Binder design against a heavy-metal-binding protein

The target is a heavy-metal-binding protein, or possibly one domain of it. Every structure and binding effect described here is predicted by computation, not measured.

Target sequence: MPKRGGTTMILTTTDSIQGKNVSQYLGIVASVILTVLPGGNKMMGNAIDNFTKQAQDDLEKKAAKLGADAVIGLKFATQGNNFMLLGTAVKLS

Starting minibinder: QLNERKDRADAKHASELKGAKTMDEFKDVMKRIAKFRGIDIDVDDVFDKIKDYLDFDPEGGGYFVSINADDPEVDDDVIELVLELQEIYQEAQ

The predicted pose of the binder on its target:
Amino acid sequence: MPKRGGTTMILTTTDSIQGKNVSQYLGIVASVILTVLPGGNKMMGNAIDNFTKQAQDDLEKKAAKLGADAVIGLKFATQGNNFMLLGTAVKLS
Amino acid sequence: QLNERKDRADAKHASELKGAKTMDEFKDVMKRIAKFRGIDIDVDDVFDKIKDYLDFDPEGGGYFVSINADDPEVDDDVIELVLELQEIYQEAQ
């Protein structure tokens, strides 16, 4: 299956993409997921994959509105009951 | 004192949410929470909406809630209930 729907955007935790140059920095994009995890730490494994998927989809939409080719420097954070994902939207050349 | 009674109830409700193995059980706990906290929400209606944001975690043995805070399609009543549930876990953790 071609990866055309919603996944044409490169998302990475690294500051660079091999073989590509950042031609423009477009700004920070972030996504916040509100969570309730009754299972606590035991529940975290599968729940994180779910949160990450939701947050990545949201970041792709936000970065696309800015005209980005990629989101680099992705960082994951939790604070209390919230899961946060943020990165820098860029154009590549 | 009211704060001590609230703390004990929050701990009990957090344990009950953790132990809920079916959506009906999870909903029943939500009803008890709403009654105790005096929340003026139609829990049956809100639950029909929130169930789209519930997932079962077999590793954790229960349900968790995850909602994109910025999603305009998420009903405000659902957000309000999730924030109330988060308060229970903040108190119990």
């Amino acid at each position: 299956m071609p990866k055309r729907g919603g996944t044409t955007m490169i998302l990475t935790t690294t500051d660079s993409i091999q073989g590509k140059n950042v031609s423009q920095y477009l700004g920070i994009v972030a996504s916040v997921i509100l969570t309730v995890l009754p299972g606590g730490n035991k529940m975290m494994g599968n729940a994180i994959d779910n949160f990450t998927k939701q947050a990545q989809d949201d970041l792709e939409k936000k970065a696309a509105k800015l005209g980005a080719d990629a989101v680099i420097g992705l960082k994951f954070a939790t604070q209390g009951n919230n899961f946060m994902l943020l990165g820098t939207a860029v154009k590549l050349s | 004192q009211l704060n001590e009674r609230k703390d004990r109830a929050d701990a009990k409700h957090a344990s009950e949410l953790k132990g809920a193995k079916t959506m009906d059980e999870f909903k029943d706990v939500m009803k008890r929470i709403a009654k105790f906290r005096g929340i003026d929400i139609d829990v049956d209606d809100v639950f029909d909406k929130i169930k789209d944001y519930l997932d079962f975690d077999p590793e954790g043995g229960g349900y968790f809630v995850s909602i994109n805070a910025d999603d305009p399609e998420v009903d405000d009543d659902v957000i309000e209930l999730v924030l109330e549930l988060q308060e229970i876990y903040q108190e119990a953790q």

In the starting model, the binder's second strand pairs with a target strand: the backbones of binder V65, I67 and A69 hydrogen-bond to target V36, L34 and V32. Binder F64 nestles among target L37, M43, A47, N50 and F51, while binder D55, D57, S66, N68 and D70 make polar contacts along the target's helical face. The binder's fourth helix covers target L34, V36 and N81, and its first helix reaches target P38.

All edits are to the binder. Each mutant is built from and compared with the incumbent, the best design so far.

1. Problem: Is F64T+D70I+Q86I worth synthesizing for tighter binding?

Solution: No, it is predicted to bind far worse, and no reliable pose emerges. The edits remove the aromatic ring beside target M43 and F51, the salt bridge to target K62, and the side chain that hydrogen-bonds around target T35 and N81. Any of these losses could matter.

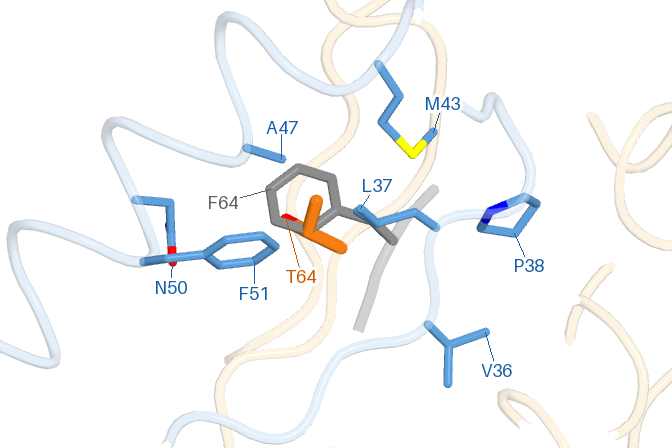
F64T, laid onto the earlier pose near target M43 and F51, with the old side chain gray, the new one orange and target residues blue. In every panel, a dashed line is a polar contact in that particular model; the text goes by what most predictions agree on, which may be fewer bonds.

2. Problem: Is F64W+A69Y+V82Y expected to be affinity-enhancing, affinity-reducing or affinity-neutral?

Solution: Strongly affinity-reducing in the prediction, with no dependable placement. All three side chains grow at existing contacts: F64 against target L37 and M43, and A69 and V82 against target L34. Crowding is plausible, though no single edit can be blamed.

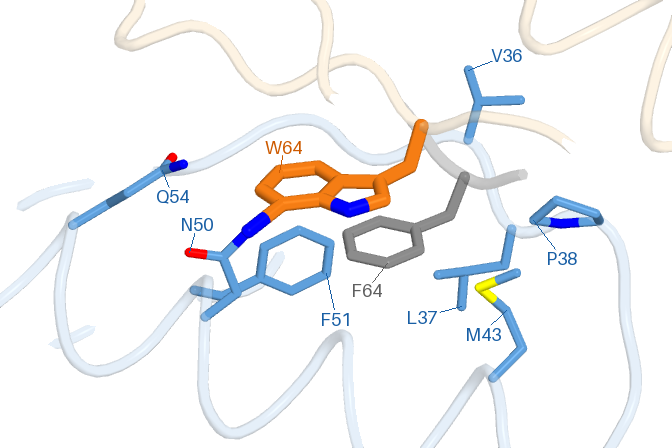
F64W near target L37, M43 and F51.

3. Problem: Is A69E modelled as a stronger binder than the incumbent, or a weaker one?

Solution: A weaker one, and its pose is uncertain. Binder A69, in the loop after the pairing strand, rests on target V32 and L34. These nonpolar neighbours probably suit a small methyl group better than a long, charged side chain.

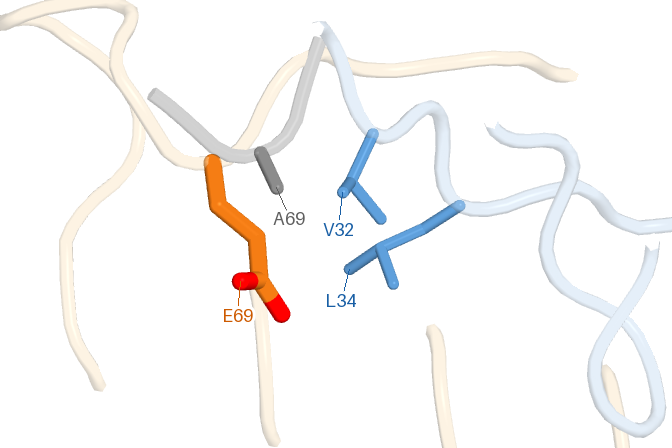
A69E beside target V32 and L34.

4. Problem: Does L17F+E59M+I79V+Q86D strengthen or weaken the predicted complex?

Solution: It weakens it, leaving no trustworthy pose. In the incumbent, binder L17 touches target P38, I79 touches target L34, and loop residue E59 only grazes the target. Aspartate at 86 lacks glutamine's hydrogen-bond donor for the target T35 backbone, which is one possible cause among several.

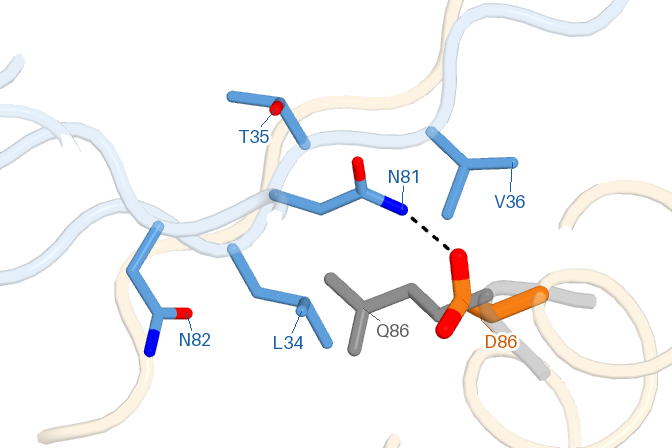
Q86D near target T35, N81 and N82.

5. Problem: Should I expect V65L to boost binding?

Solution: Yes, a boost is predicted, and this mutant becomes the incumbent. Like valine, leucine keeps the backbone pairing and side-chain contact with target V36. Binder S66 gains a backbone hydrogen bond to target Q54 but loses its bond to N50. Leucine may fit more snugly, though the contacts do not clearly explain the gain.

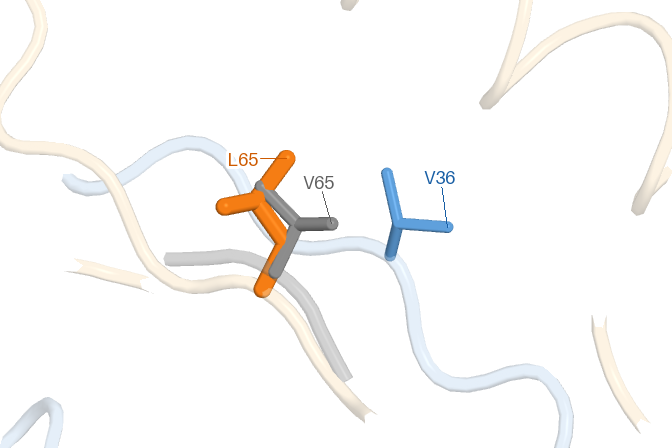
V65L beside target V36.

6. Problem: If tighter binding is the goal, is Y89W worth making?

Solution: No, the model has it binding worse. On the binder's fourth helix, tyrosine touches target P38, and tryptophan reaches L37 as well. The added contact does not account for the decline; perhaps the larger ring sits awkwardly against this target loop.

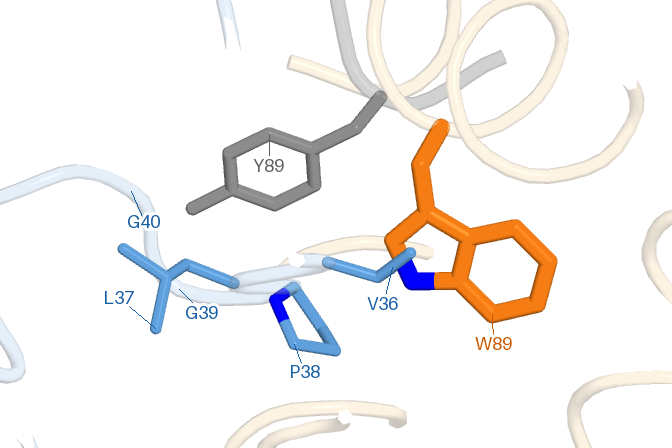
Y89W near target L37 and P38.

7. Problem: How would you categorise the predicted effect of N68P on affinity?

Solution: Affinity-neutral, so the incumbent stays. Proline gives up asparagine's hydrogen bond to target D58 but keeps touching I33 and adds Q54. The binder's terminal Q93 gains contacts around target P38 while some packing elsewhere fades. The D58 bond appears dispensable.

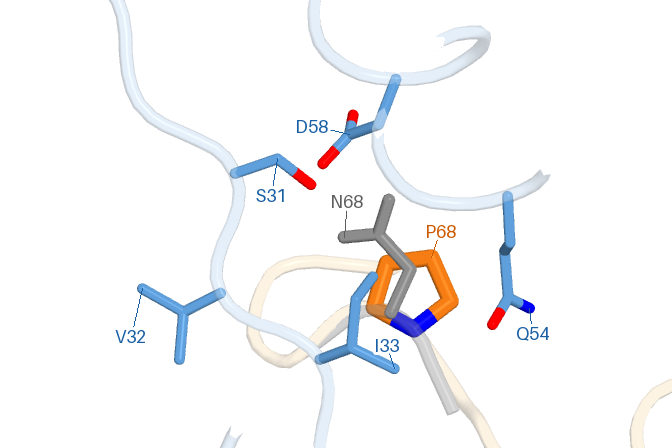
N68P near target I33, Q54 and D58.

8. Problem: Which better describes I67H in the model, a stronger binder or a weaker one?

Solution: A much weaker one, with no convincing pose. Binder I67 pairs with target L34 through its backbone, which histidine could also do in principle. Isoleucine favors strands and packs well, so a polar ring may unsettle the structure supporting that pairing.

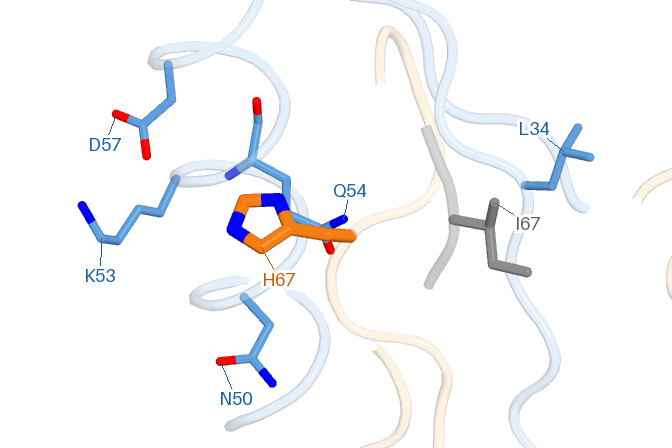
I67H, laid onto the earlier pose near target L34, N50 and Q54.

9. Problem: Is E59D+S66A+Y89V predicted to strengthen or weaken the complex?

Solution: It strengthens the modelled complex and becomes the incumbent. Binder D59 hydrogen-bonds to target N46, whereas glutamate only brushed K42. A66 loses serine's side-chain bond to target Q54 but keeps the backbone bond and F51 contact. V89 still touches target P38, and binder Q90 gains a bond to target N81. The credit cannot be divided among the edits.

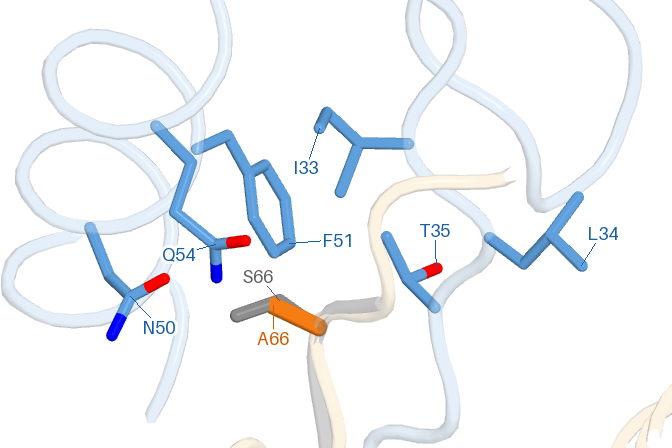
S66A near target F51 and Q54.

10. Problem: Should I expect a boost from D57R+F64Y+I67L+Q90K?

Solution: No, a decline is predicted. Binder R57, on the first strand, loses aspartate's hydrogen bond to target N46 and its contact with M43. K90 loses the bond to target N81. Y64 trades contact with target N50 for F51, and L67 preserves the strand pairing. The lost polar contacts are plausible causes.

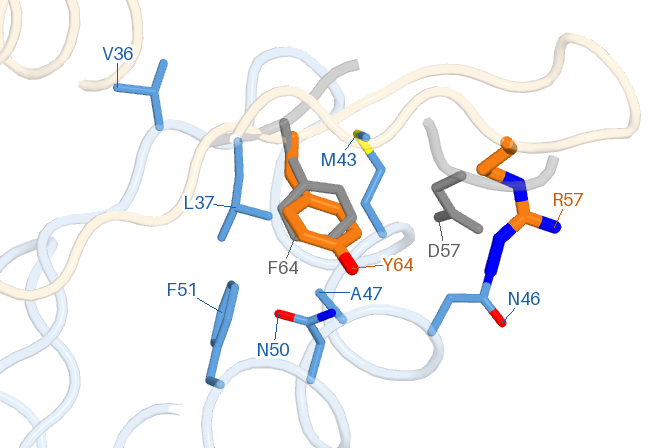
F64Y and D57R near target M43, N46 and F51.

11. Problem: Does D57T+L65Y+N68L+D70E merit synthesis as a tighter binder?

Solution: No, its predicted binding is far worse. Binder Y65 leaves target V36, losing the backbone pairing, and lies against N50 and F51 instead. T57 loses the bond to target N46, E70 loses the salt bridge to K62, and L68 meets the charged D58. The binder appears to have slipped from its original seat.

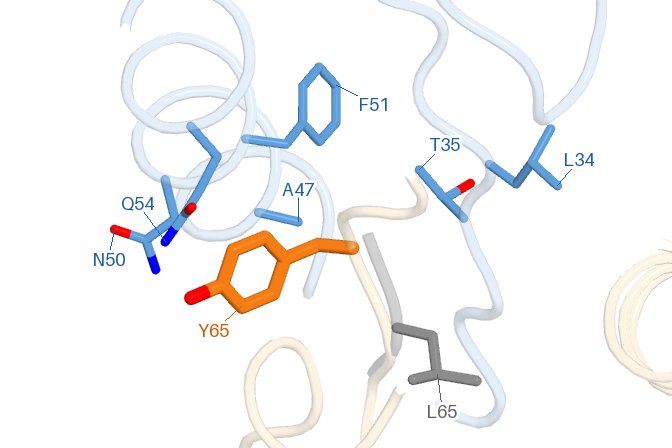
L65Y near target N50 and F51, with the old binder laid onto the new pose.

12. Problem: Does the model class F64Q+D70H+Q86T+V89L as enhancing, reducing or neutral for affinity?

Solution: Sharply affinity-reducing. Binder Q64 retains only target L37, losing M43, A47 and N50. H70 replaces the salt bridge to target K62 with a hydrogen bond, T86 loses the bond to N82, and L89 still touches P38. Removing the ring from a largely nonpolar patch is a likely contributor.

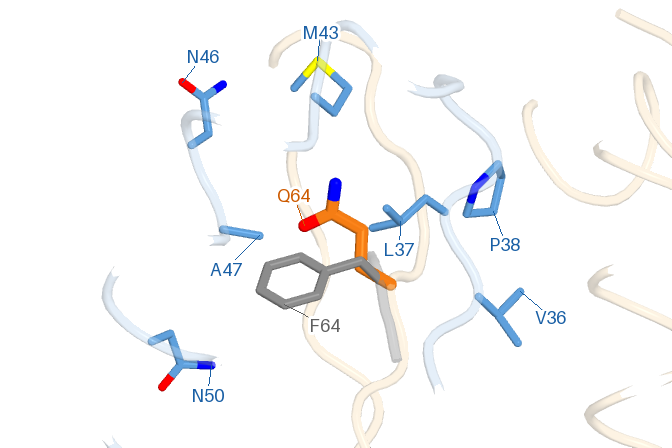
F64Q near target L37, M43 and A47.

13. Problem: Is D57E+G60S+L65A a stronger or a weaker predicted binder than the incumbent?

Solution: Neither; it comes out about equal and is not kept. Binder E57 preserves aspartate's contacts with target M43 and N46, loop residue S60 settles against K42 and M43, and A65 still pairs with and touches V36. A small side chain at 65 seems tolerable, although the other edits may compensate.

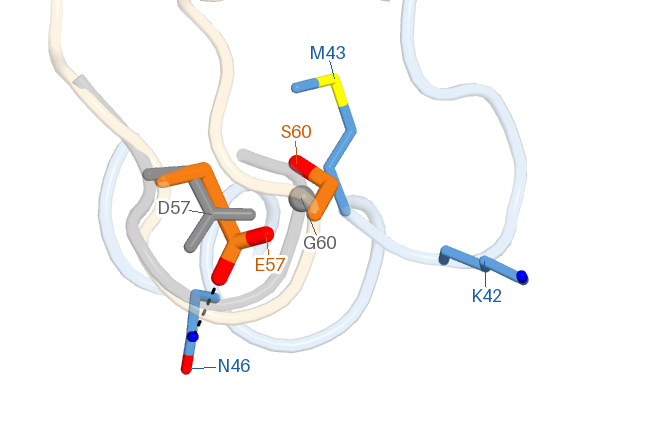
D57E and G60S near target K42, M43 and N46.

14. Problem: Does D55Y+F64Y+A66L+Q86S make the computed complex stronger or weaker?

Solution: Stronger, and it becomes the incumbent. Binder L66 adds contacts with target I33, T35 and N50 while keeping F51. Y64 retains most of phenylalanine's packing and hydrogen-bonds to target N46 and N50, although binder D57 and D59 lose their N46 bonds. Y55 lies against target N50 and bonds to Q54, and S86 bonds to T35 and N81. F64Y also appears in unsuccessful mutant 10, so its value may depend on its neighbours.

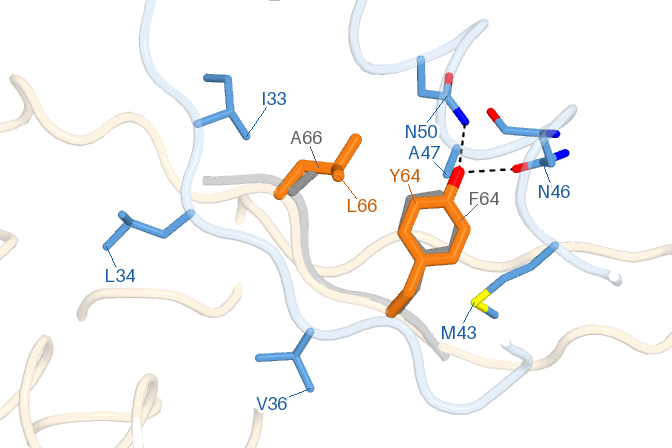
F64Y and A66L near target I33, M43, N46 and N50.

15. Problem: Can I expect K18L to improve binding?

Solution: No, the prediction is a decline. On the binder's first helix, leucine touches target P38 and G39 just as lysine does, while binder Q93 loses its bond to the P38 backbone. The contacts explain little, but lysine's charged tip may suit this edge of the interface better.

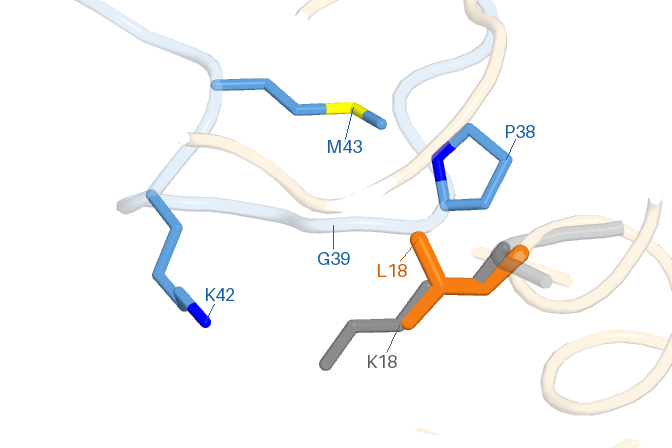
K18L near target P38 and G39.

16. Problem: Is L65F worth synthesizing in pursuit of higher affinity?

Solution: No, it is expected to bind far worse. Phenylalanine keeps both contacts with target V36, but binder S86 loses its bonds to target T35 and N81, and Y64 its bond to the N46 backbone. The bulky ring probably displaces neighbouring parts of the binder.

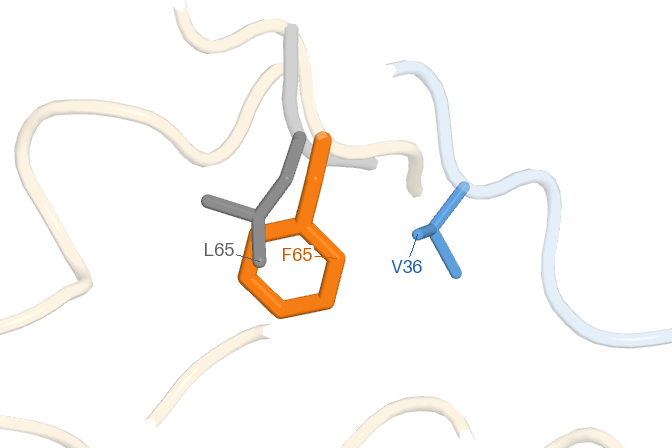
L65F beside target V36.

17. Problem: Which category of predicted affinity change fits L65K?

Solution: Affinity-reducing, by a wide margin, and no credible pose remains. Leucine offers target V36 a nonpolar partner at the strand pairing. Lysine would probably bury a charge there with nothing to balance it.

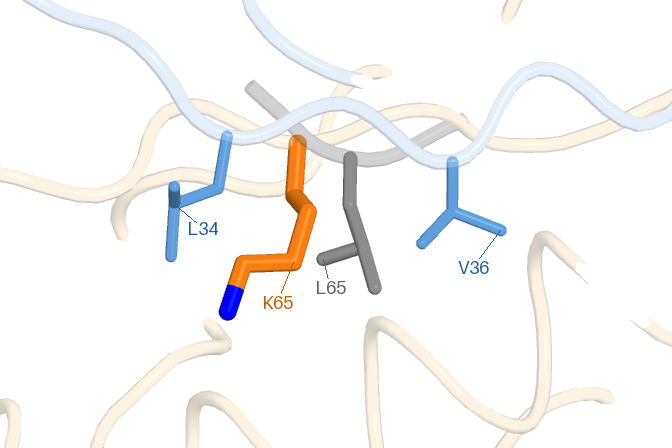
L65K, laid onto the earlier pose near target L34 and V36.

18. Problem: Is L17E+Y55F+V89Q+Q93L better described as a stronger or a weaker binder?

Solution: A far weaker one in the prediction. Binder E17 and L93 make no lasting target contact, giving up their predecessors' hold on the loop around target P38. F55 lacks the hydroxyl that bonded to target Q54. Q89 gains hydrogen bonds to target L37 and N81 but stops touching P38. The losses may be cumulative.

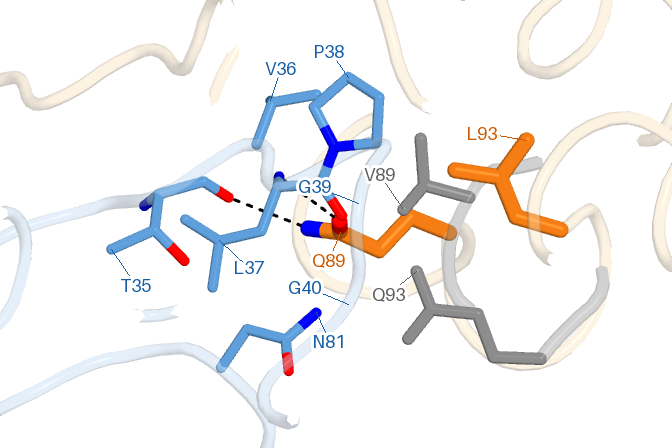
V89Q and Q93L near target L37, P38 and N81.

19. Problem: Does Y55H strengthen or weaken the modelled complex?

Solution: It strengthens it and becomes the incumbent. On the binder's first strand, histidine keeps the hydrogen bond to target Q54 while giving up contact with N50. Binder N68 also gains a bond to Q54. The smaller polar ring may let both residues engage that glutamine.

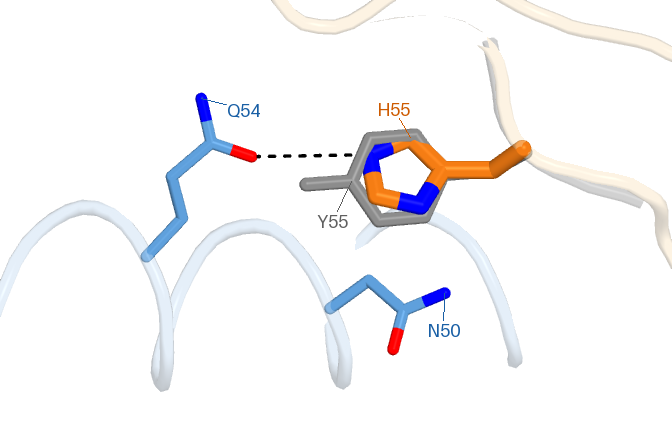
Y55H near target N50 and Q54.

The overall best design carries D55H+E59D+F64Y+V65L+S66L+Q86S+Y89V relative to the start. It is predicted to bind far better, through a confidently modelled interface.

Final sequence: QLNERKDRADAKHASELKGAKTMDEFKDVMKRIAKFRGIDIDVDDVFDKIKDYLHFDPDGGGYYLLINADDPEVDDDVIELVLELSEIVQEAQ

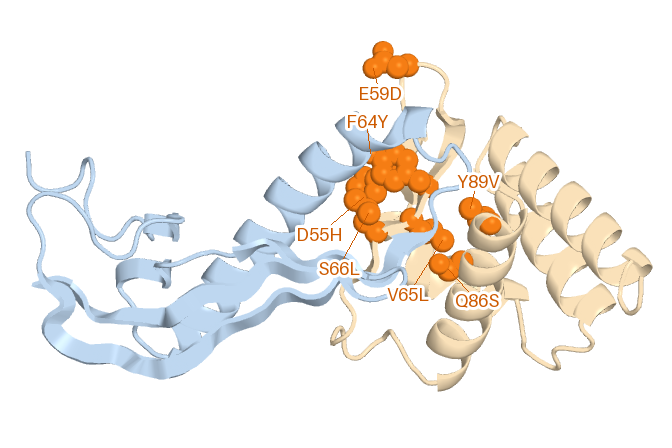
The final complex, with the target pale blue, the binder pale orange and side chains that differ from the start as orange spheres.

The predictions favor a binder that pairs its backbone with target V32, L34 and V36, using nonpolar residues: leucine at binder 65, isoleucine at 67 and alanine at 69. Avoid aromatics or lysine at 65, histidine at 67 and glutamate at 69. Beside target P38, tryptophan at binder 89 and leucine at 18 also fare poorly, whereas the best design has valine and lysine.

On the target's helical face, the models favor histidine at binder 55, bonding to target Q54. Evidence from combined edits also supports phenylalanine or tyrosine at binder 64 against target L37, M43 and A47, and leucine at 66 against I33 and F51. Less certainly, the predictions favor keeping the polar rim: acidic binder residues at 57 and 59 for target N46, aspartate at 70 for K62, and serine at 86 and glutamine at 90 around T35 and N81.